The target is a bacterial MaoC-like domain-containing protein. Its binding site combines the edge of a β-sheet with neighbouring helices and loops, and the binder is a 65-residue miniprotein.

Target sequence: MLTNSLTPGRRVAVQVVEALTRTQIVQYAGASGDFNPIHTDEVFATEIAGLPSVMAHGMLTMGLVARALTQVVSQEHISAFGGRFKSSVWPGDTITVGLTLSTVDIGTVDIVATNQSGTELFTGYARVMLPA

Starting binder: MKITKYLYYDKKKDLFVIMTKPPEEFTEEEKKQYELLGSAEHDPDDPSSNAIDFYLFGAKFKGVQ

Predicted complex (target, then binder):
């Protein structure tokens, strides 16, 4: 049951992960079926792909945003949820999702996910029906 | 009760969006805007699926190719 109400114009911040672990990324790979070695194989990611480490899946971030959304809006009241991936997500990141009920587009929640440095990881929106 | 969720590419906004609106309910303008990438069923009354399925919901759509 949702216990919070969104207030138009007011941001609600939800920390969805503290210091993301490589194990969490591997767990997501198993759940999603996306075993691309850039997410799962440190040697491949660094020595072949040229990345600084393994990288979280873009869809992992979208799933974490959905987790934050469902803390304030029941899933059946979300008719649309979408956005863009802005920056890569790495092991060690702390991710916070900001949710703001729009003052100009009724029924829209504006979404921004950021890391510990304030870097935008995801920007998007949800279309919601809030209980009276 | 099961809810079908649809993953679309929004060609106008250049982003991904998950909706409960099925493609057969789109207006002609919406049909031009949205490209269907996949769908998934979700049971909000199943405690084992609610948080995990929604959390993983986007992951299942990633395999649409």
């Amino acid at each position: 049951m949702l216990t919070n109400s969104l207030t138009p114009g007011r941001r609600v911040a939800v920390q969805v992960v503290e210091a993301l672990t490589r194990t969490q990324i591997v767990q997501y790979a198993g759940a999603s079926g996306d075993f691309n070695p850039i997410h799962t194989d440190e040697v491949f990611a660094t020595e072949i792909a040229g990345l600084p480490s393994v990288m979280a899946h873009g869809m992992l971030t979208m799933g974490l945003v959905a987790r934050a959304l469902t803390q304030v809006v029941s899933q059946e009241h979300i008719s649309a949820f979408g956005g863009r991936f802005k920056s890569s997500v790495w092991p060690g990141d702390t991710i916070t999702v900001g949710l703001t009920l729009s003052t100009v587009d009724i029924g829209t929640v504006d979404i921004v996910a950021t890391n510990q440095s304030g870097t935008e990881l995801f920007t998007g929106y949800a279309r919601v029906m809030l209980p009276a | 009760m099961k809810i079908t969720k649809y993953l679309y590419y929004d060609k106008k906004k250049d982003l991904f969006v998950i909706m409960t609106k099925p493609p057969e309910e789109f207006t002609e303008e919406e049909k031009k805007q949205y490209e269907l990438l996949g769908s998934a069923e979700h049971d909000p009354d199943d405690p084992s699926s609610n948080a995990i399925d929604f959390y993983l919901f986007g992951a299942k759509f990633k395999g649409v190719q």

All structures and binding effects here come from computation, not experiment. Each round makes replacements in the reference, the best binder so far. Initially, the binder's second strand pairs with the target's sheet around Phe81 and Gly83, while its second helix meets target Tyr28, Ser32 and Leu60.

## Round 1

With leucine 56 to proline and alanine 59 to proline, the binder is predicted to grip the target about as well as before. In the second helix, Pro56 reaches target Gln75, while Pro59 loosens the contact with target Ser32. Binder Asn50 loses its hydrogen bond to Gln75. Proline usually strains helices, yet no net cost appears. The reference stays.

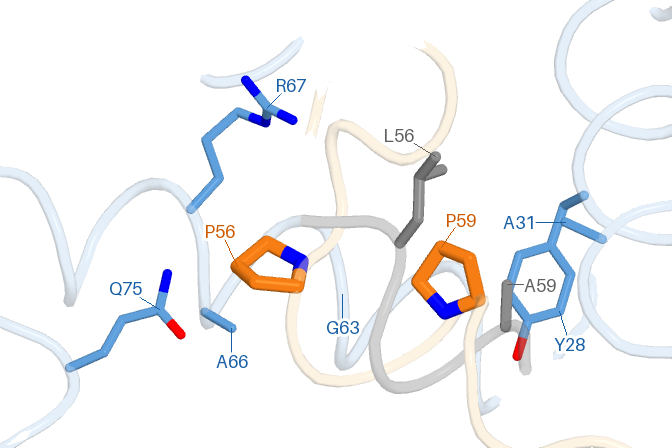
Binder Pro56 and Pro59 near target Tyr28, Ala31 and Gln75, with old side chains gray, new ones orange and target residues blue. The close-ups each come from a single predicted structure, whose polar contacts are dashed; the text follows the consensus of the predictions, so the two can differ.

## Round 2

The model indicates that asparagine 50 to glutamine and phenylalanine 54 to glutamine leave the interface about as strong. These loop replacements give up a hydrogen bond to target Gln75 and packing against target Ala66, and the binder shifts. Neither contact seems essential, and the reference is unchanged.

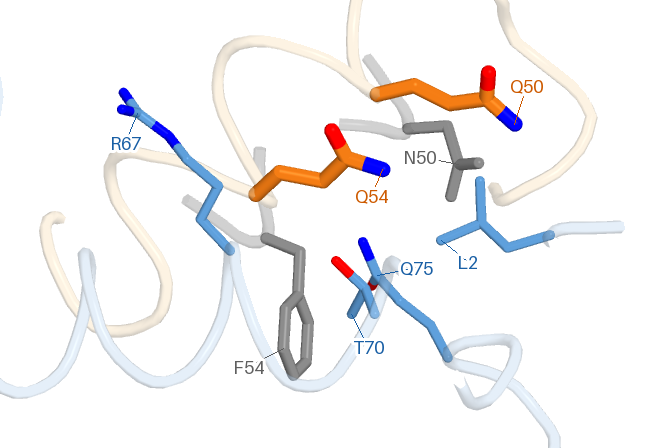
Binder Gln50 and Gln54, with target Arg67, Thr70 and Gln75.

## Round 3

Under phenylalanine 16 to tyrosine, asparagine 50 to alanine and tyrosine 55 to leucine, predicted binding is essentially unaffected. Binder Tyr16 keeps its strand pairing and adds contact with target Phe85, while Ala50 bonds to target Gln75 through its backbone. Binder Leu55 retains target Leu60 and trades Tyr28 for Gly63 and Leu64. These exchanges may balance, and none is kept.

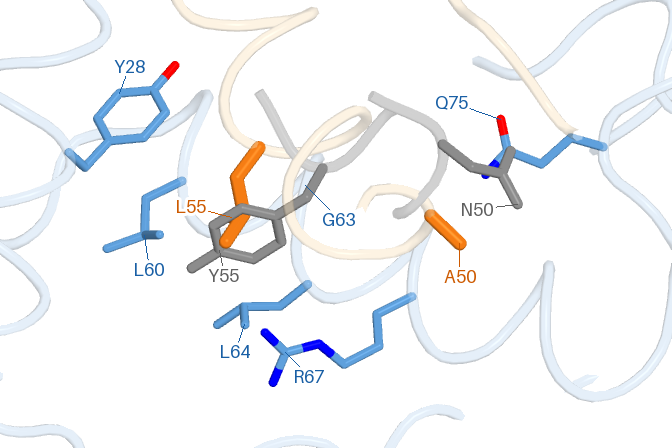
Binder Leu55 and Ala50, with target Tyr28, Leu60, Leu64 and Gln75.

## Round 4

With lysine 5 to serine, lysine 13 to tryptophan and valine 17 to phenylalanine, the predicted grip is worse. In the reference, these binder positions meet target Gln75 (lightly), Arg84 and Gly82, respectively. The variant has no reliable placement, so contacts cannot explain the loss, and it is discarded.

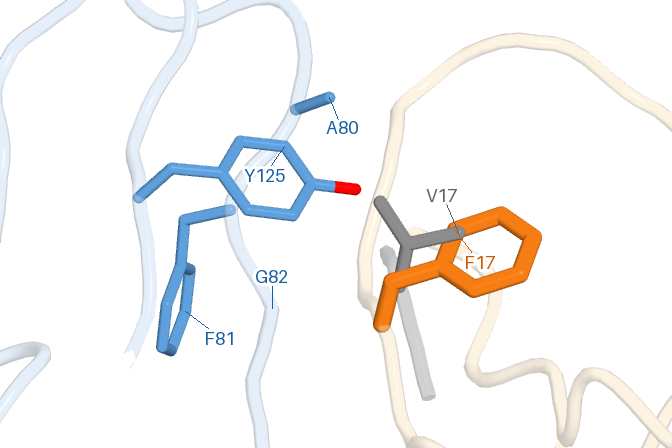
Valine 17 to phenylalanine, beside target Ala80, Phe81, Gly82 and Tyr125.

## Round 5

Modelling suggests that leucine 15 to lysine and phenylalanine 16 to asparagine weaken the interface. Binder Leu15 originally rests against target Gly83, Arg84 and Tyr125, and Phe16 pairs with Gly83. The variant's position is uncertain, but two polar side chains may suit this paired strand poorly. The reference stands.

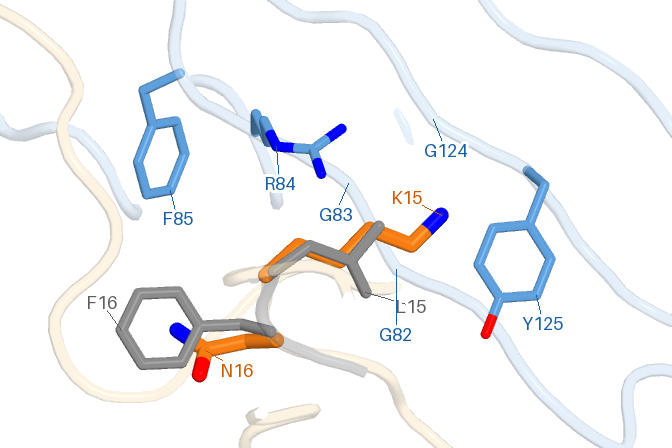
Binder Lys15 and Asn16 overlaid on the earlier pose, near target Gly83, Arg84 and Tyr125.

## Round 6

Under isoleucine 18 to valine and lysine 62 to proline, the computed interaction is about the same. The shorter Val18 keeps its backbone bond to target Phe81 but loses target Met62, which binder Phe16 takes up as the pose moves, perhaps compensating. Binder position 62 has no stable contact either way. Neither replacement is retained.

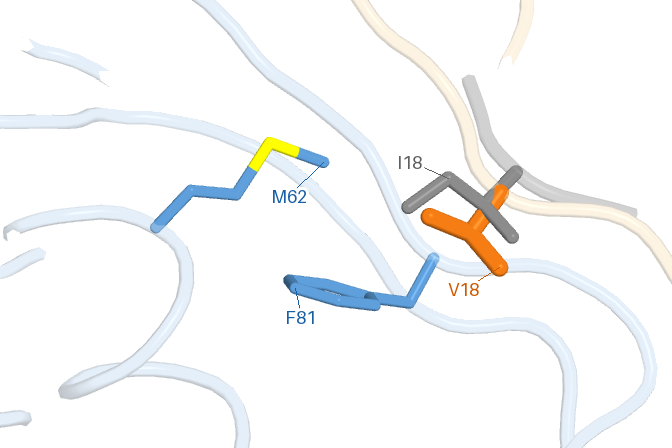
Isoleucine 18 to valine, beside target Met62 and Phe81.

## Round 7

With aspartate 14 to glutamate, phenylalanine 54 to glutamine and leucine 56 to methionine, the expected grip changes little. Binder Glu14 preserves the bond to target Arg84, as suits a backbone contact. Gln54 swaps packing against target Ala66 for a hydrogen bond to target Arg67, while Met56 loses a faint contact with target Ala31. The reference remains.

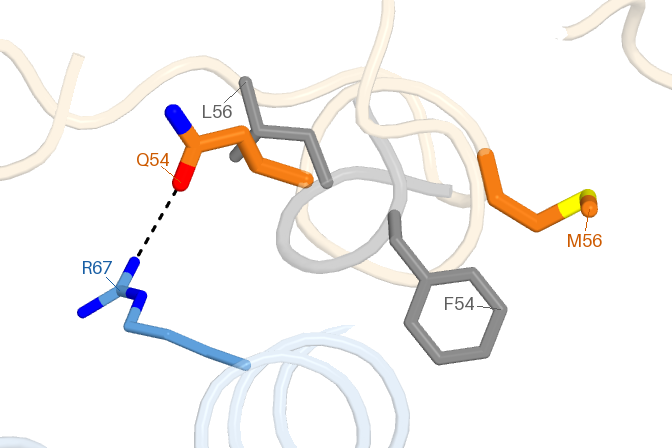
Binder Gln54 and Met56, with target Arg67.

## Round 8

The model finds that threonine 20 to arginine, alanine 51 to methionine and phenylalanine 54 to leucine leave predicted binding intact. Binder Arg20 keeps the pairing with target Ser79 and adds a bond to the target's Glu76 backbone. Met51 and Leu54 make no lasting contact, and binder Asn50 releases target Gln75. The gains and losses may cancel, and the variant is set aside.

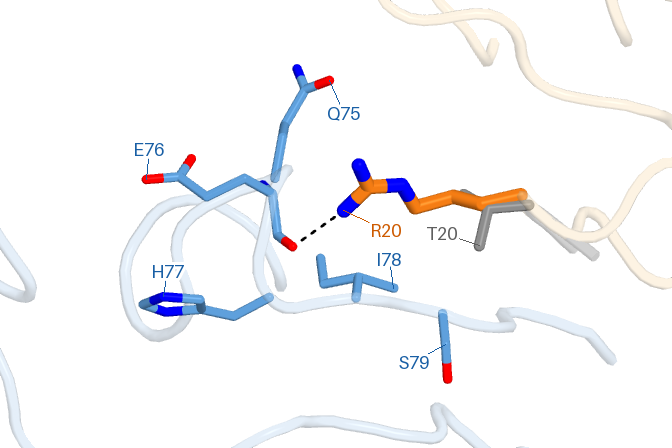
Threonine 20 to arginine, beside target Glu76 and Ser79.

## Round 9

Under lysine 5 to arginine, histidine 42 to phenylalanine and glycine 58 to phenylalanine, interaction with the target is predicted to be strongly favoured. Binder Gly58, in the second helix, only grazes the target, whereas Phe58 lies against target Met59, Met62 and Phe81, plausibly burying a hydrophobic patch.

On the first strand, Arg5 turns a faint contact into hydrogen bonds with the target backbone at Gln75 and Ile78, a role suited to its multiple donors. On the third, Phe42 loses the histidine's hydrogen bond to Gln75 but keeps the packing. Individual contributions are unresolved, and all three replacements enter the new reference.

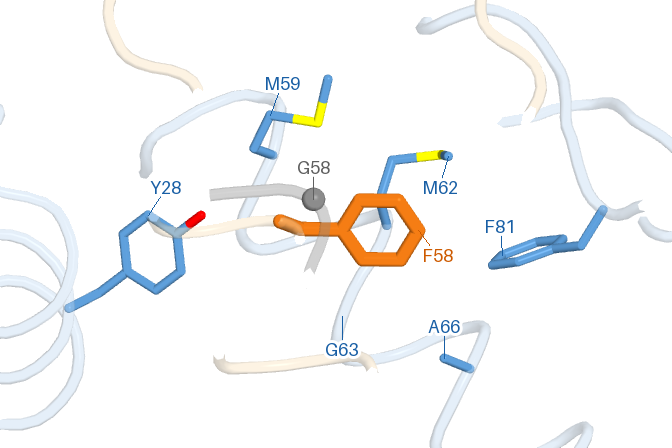
Glycine 58 to phenylalanine, among target Met59, Met62 and Phe81.

## Round 10

With leucine 15 to glutamine, valine 17 to glutamate and phenylalanine 54 to tyrosine, the binder is expected to grip less well. Gln15 and Glu17 both hydrogen-bond to target Tyr125, and Glu17 forms a salt bridge with target Arg127. However, Tyr54 loses target Phe81, and binder Ile3 and Pro44 lose their packing. The new polar bonds may not repay the cost of shedding water. The reference holds.

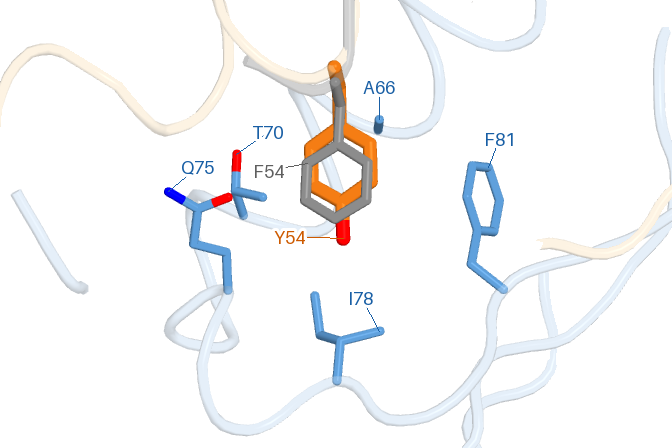
Phenylalanine 54 to tyrosine, near target Ala66, Thr70 and Phe81.

## Round 11

Modelling indicates that proline 44 to valine, asparagine 50 to alanine and phenylalanine 54 to glutamine leave the interface comparably strong. Val44 retains target Gln75, but Ala50 loses its bond to that residue and Gln54 gives up target Ala66, Thr70 and Phe81. New packing by binder Ile18 and Leu56 may compensate. These loop replacements are not adopted.

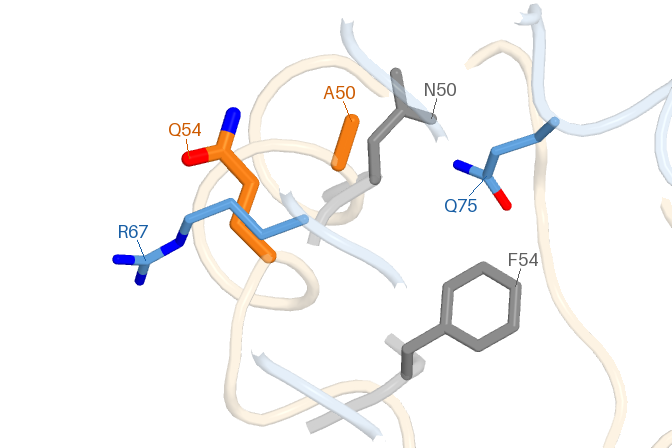
Binder Gln54 and Ala50, with target Arg67 and Gln75.

## Round 12

Under isoleucine 18 to phenylalanine, phenylalanine 42 to tyrosine and lysine 62 to methionine, predicted binding is disfavoured. Binder Phe18 keeps its backbone pairing but moves its packing from target Phe81 to Met62. Tyr42 adds a bond to the target's Gln75 backbone, while binder Met62 loses target Gly33 and Asp34. Other loop contacts also disappear, which may outweigh the added bond. The reference is kept.

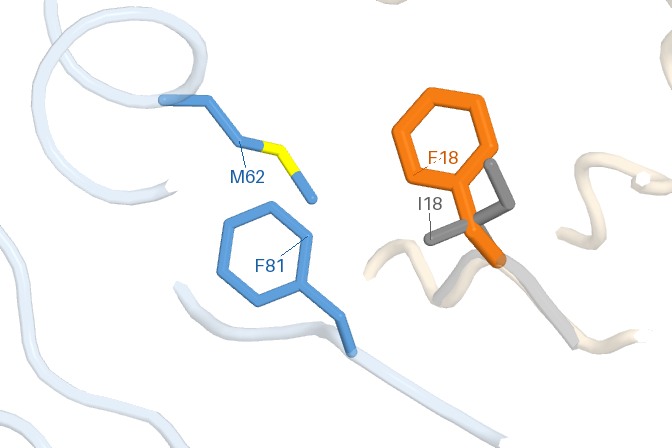
Isoleucine 18 to phenylalanine, beside target Met62 and Phe81.

## Round 13

With alanine 51 to glycine and phenylalanine 54 to aspartate, the predicted grip is far better. Gly51 loses target Arg67 and only brushes Gln75, while Asp54 gives up target Ala66, Thr70 and Phe81 without forming a stable contact.

The gains lie elsewhere, as binder Leu7 reaches target Met59, Val17 reaches Phe81 and Ile52 reaches Thr70. A flexible glycine and a small polar residue may let the loop settle differently, although this is an inference and neither replacement is tested alone. Both enter the new reference.

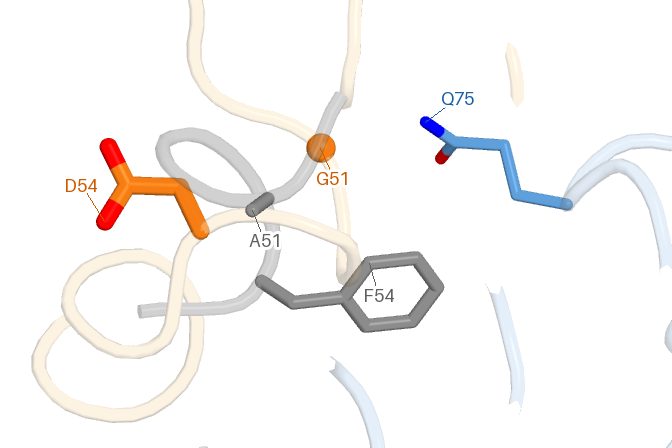
Binder Gly51 and Asp54, with target Gln75.

## Round 14

The model predicts that valine 17 to phenylalanine and tyrosine 55 to glutamine weaken the interface. Binder Phe17 extends its contacts to target Ala80 and Tyr125, but binder Leu15 loses Tyr125. Gln55 bonds to the target's Leu60 backbone, yet loses the tyrosine's bond to Gln27 and its packing against Tyr28, Leu64 and Arg67. Reduced coverage of these target helices may explain the decline. The reference stays.

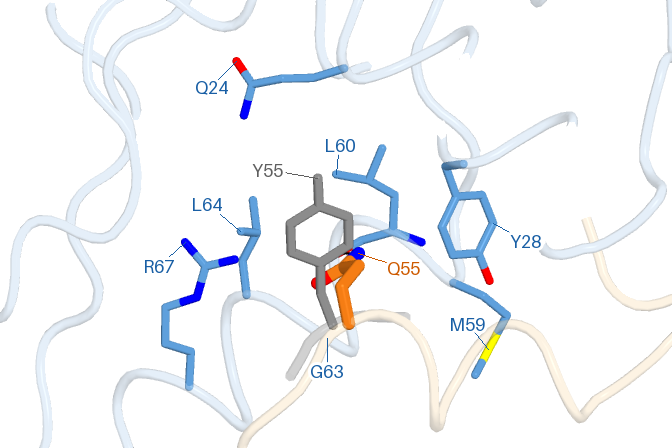
Tyrosine 55 to glutamine, among target Tyr28, Leu60, Leu64 and Arg67.

## Round 15

Under phenylalanine 42 to leucine, isoleucine 52 to valine and lysine 62 to phenylalanine, the computed interaction is strongly disfavoured. Leu42 scarcely reaches target Gln75, and Val52 loses both Thr70 and Gln75. Binder Phe62 meets target Met59 but cannot supply the lysine's hydrogen bonds to the target backbone at Ala31 and Ser32. Both flanks of the interface appear to loosen, and the variant is dropped.

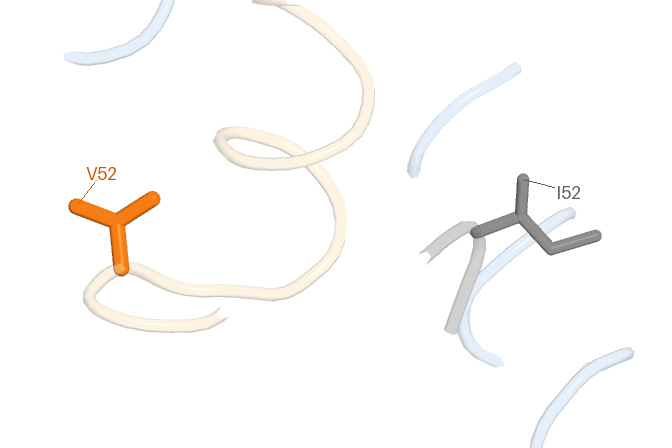
Isoleucine 52 to valine, with no target residue close enough to be drawn.

## Round 16

With glycine 51 to alanine, tyrosine 55 to leucine and phenylalanine 58 to alanine, the expected grip is far worse. Ala51 still only brushes target Gln75. Leu55 has no stable contact, Ala58 loses target Met59, Met62, Ala66 and Phe81, and the binder shifts. Leu55 is tolerated in round 3, so removing both aromatic rings from this more developed interface may be what matters. The reference is unchanged.

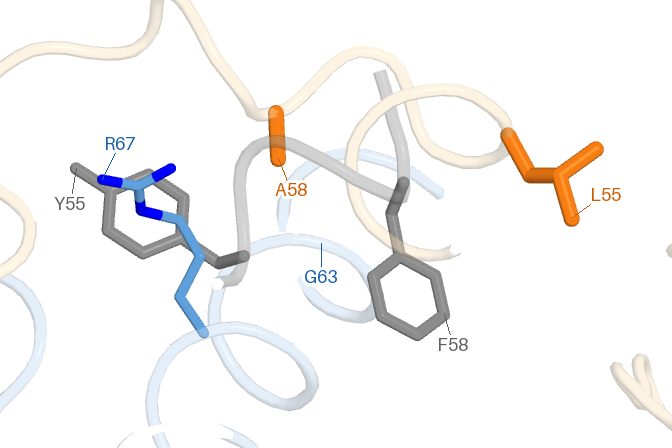
Binder Ala58 and Leu55, with target Gly63 and Arg67.

## Resulting design

The best binder comes from round 13 and carries Arg5, Phe42, Gly51, Asp54 and Phe58. Its interface is confidently modelled, and it is predicted to bind far better than the starting design.

Final binder: MKITRYLYYDKKKDLFVIMTKPPEEFTEEEKKQYELLGSAEFDPDDPSSNGIDDYLFFAKFKGVQ

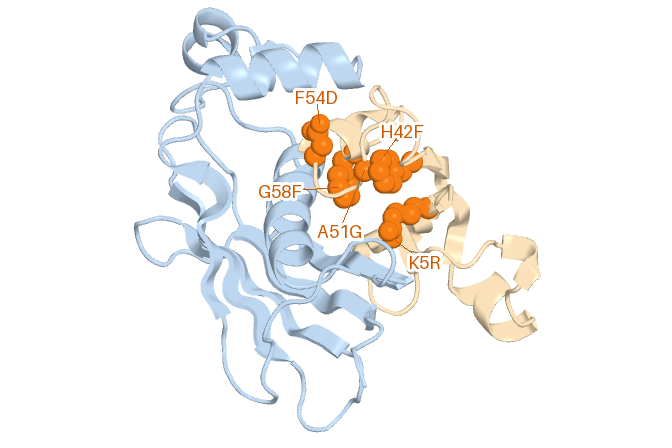
The final complex, with the target pale blue, the binder pale orange and side chains that differ from the start as orange spheres.

## What the target favours

The predictions favour a binder strand spanning positions 14 to 18, followed by Thr20, that pairs with the target's sheet at Ser79, Phe81 and Gly83. Aliphatic side chains suit binder positions 15, 17 and 18. On the helix, they favour aromatics, with Phe58 covering target Met59, Met62 and Phe81, and Tyr55 spanning target Tyr28, Leu60 and Leu64.

At the margins, binder Arg5 and Lys62 donate hydrogen bonds to the target backbone, while Phe42 and Ile52 rest against target Gln75. Gly51 and Asp54 are favoured as a pair despite little direct contact.

Because every replacement is tested in combination, the cautions are provisional. The predictions argue against polar residues at binder position 15, phenylalanine at 17 or 18, smaller side chains at 42, 52, 55 and 58 in the final interface, and hydrophobic substitutes for Lys62.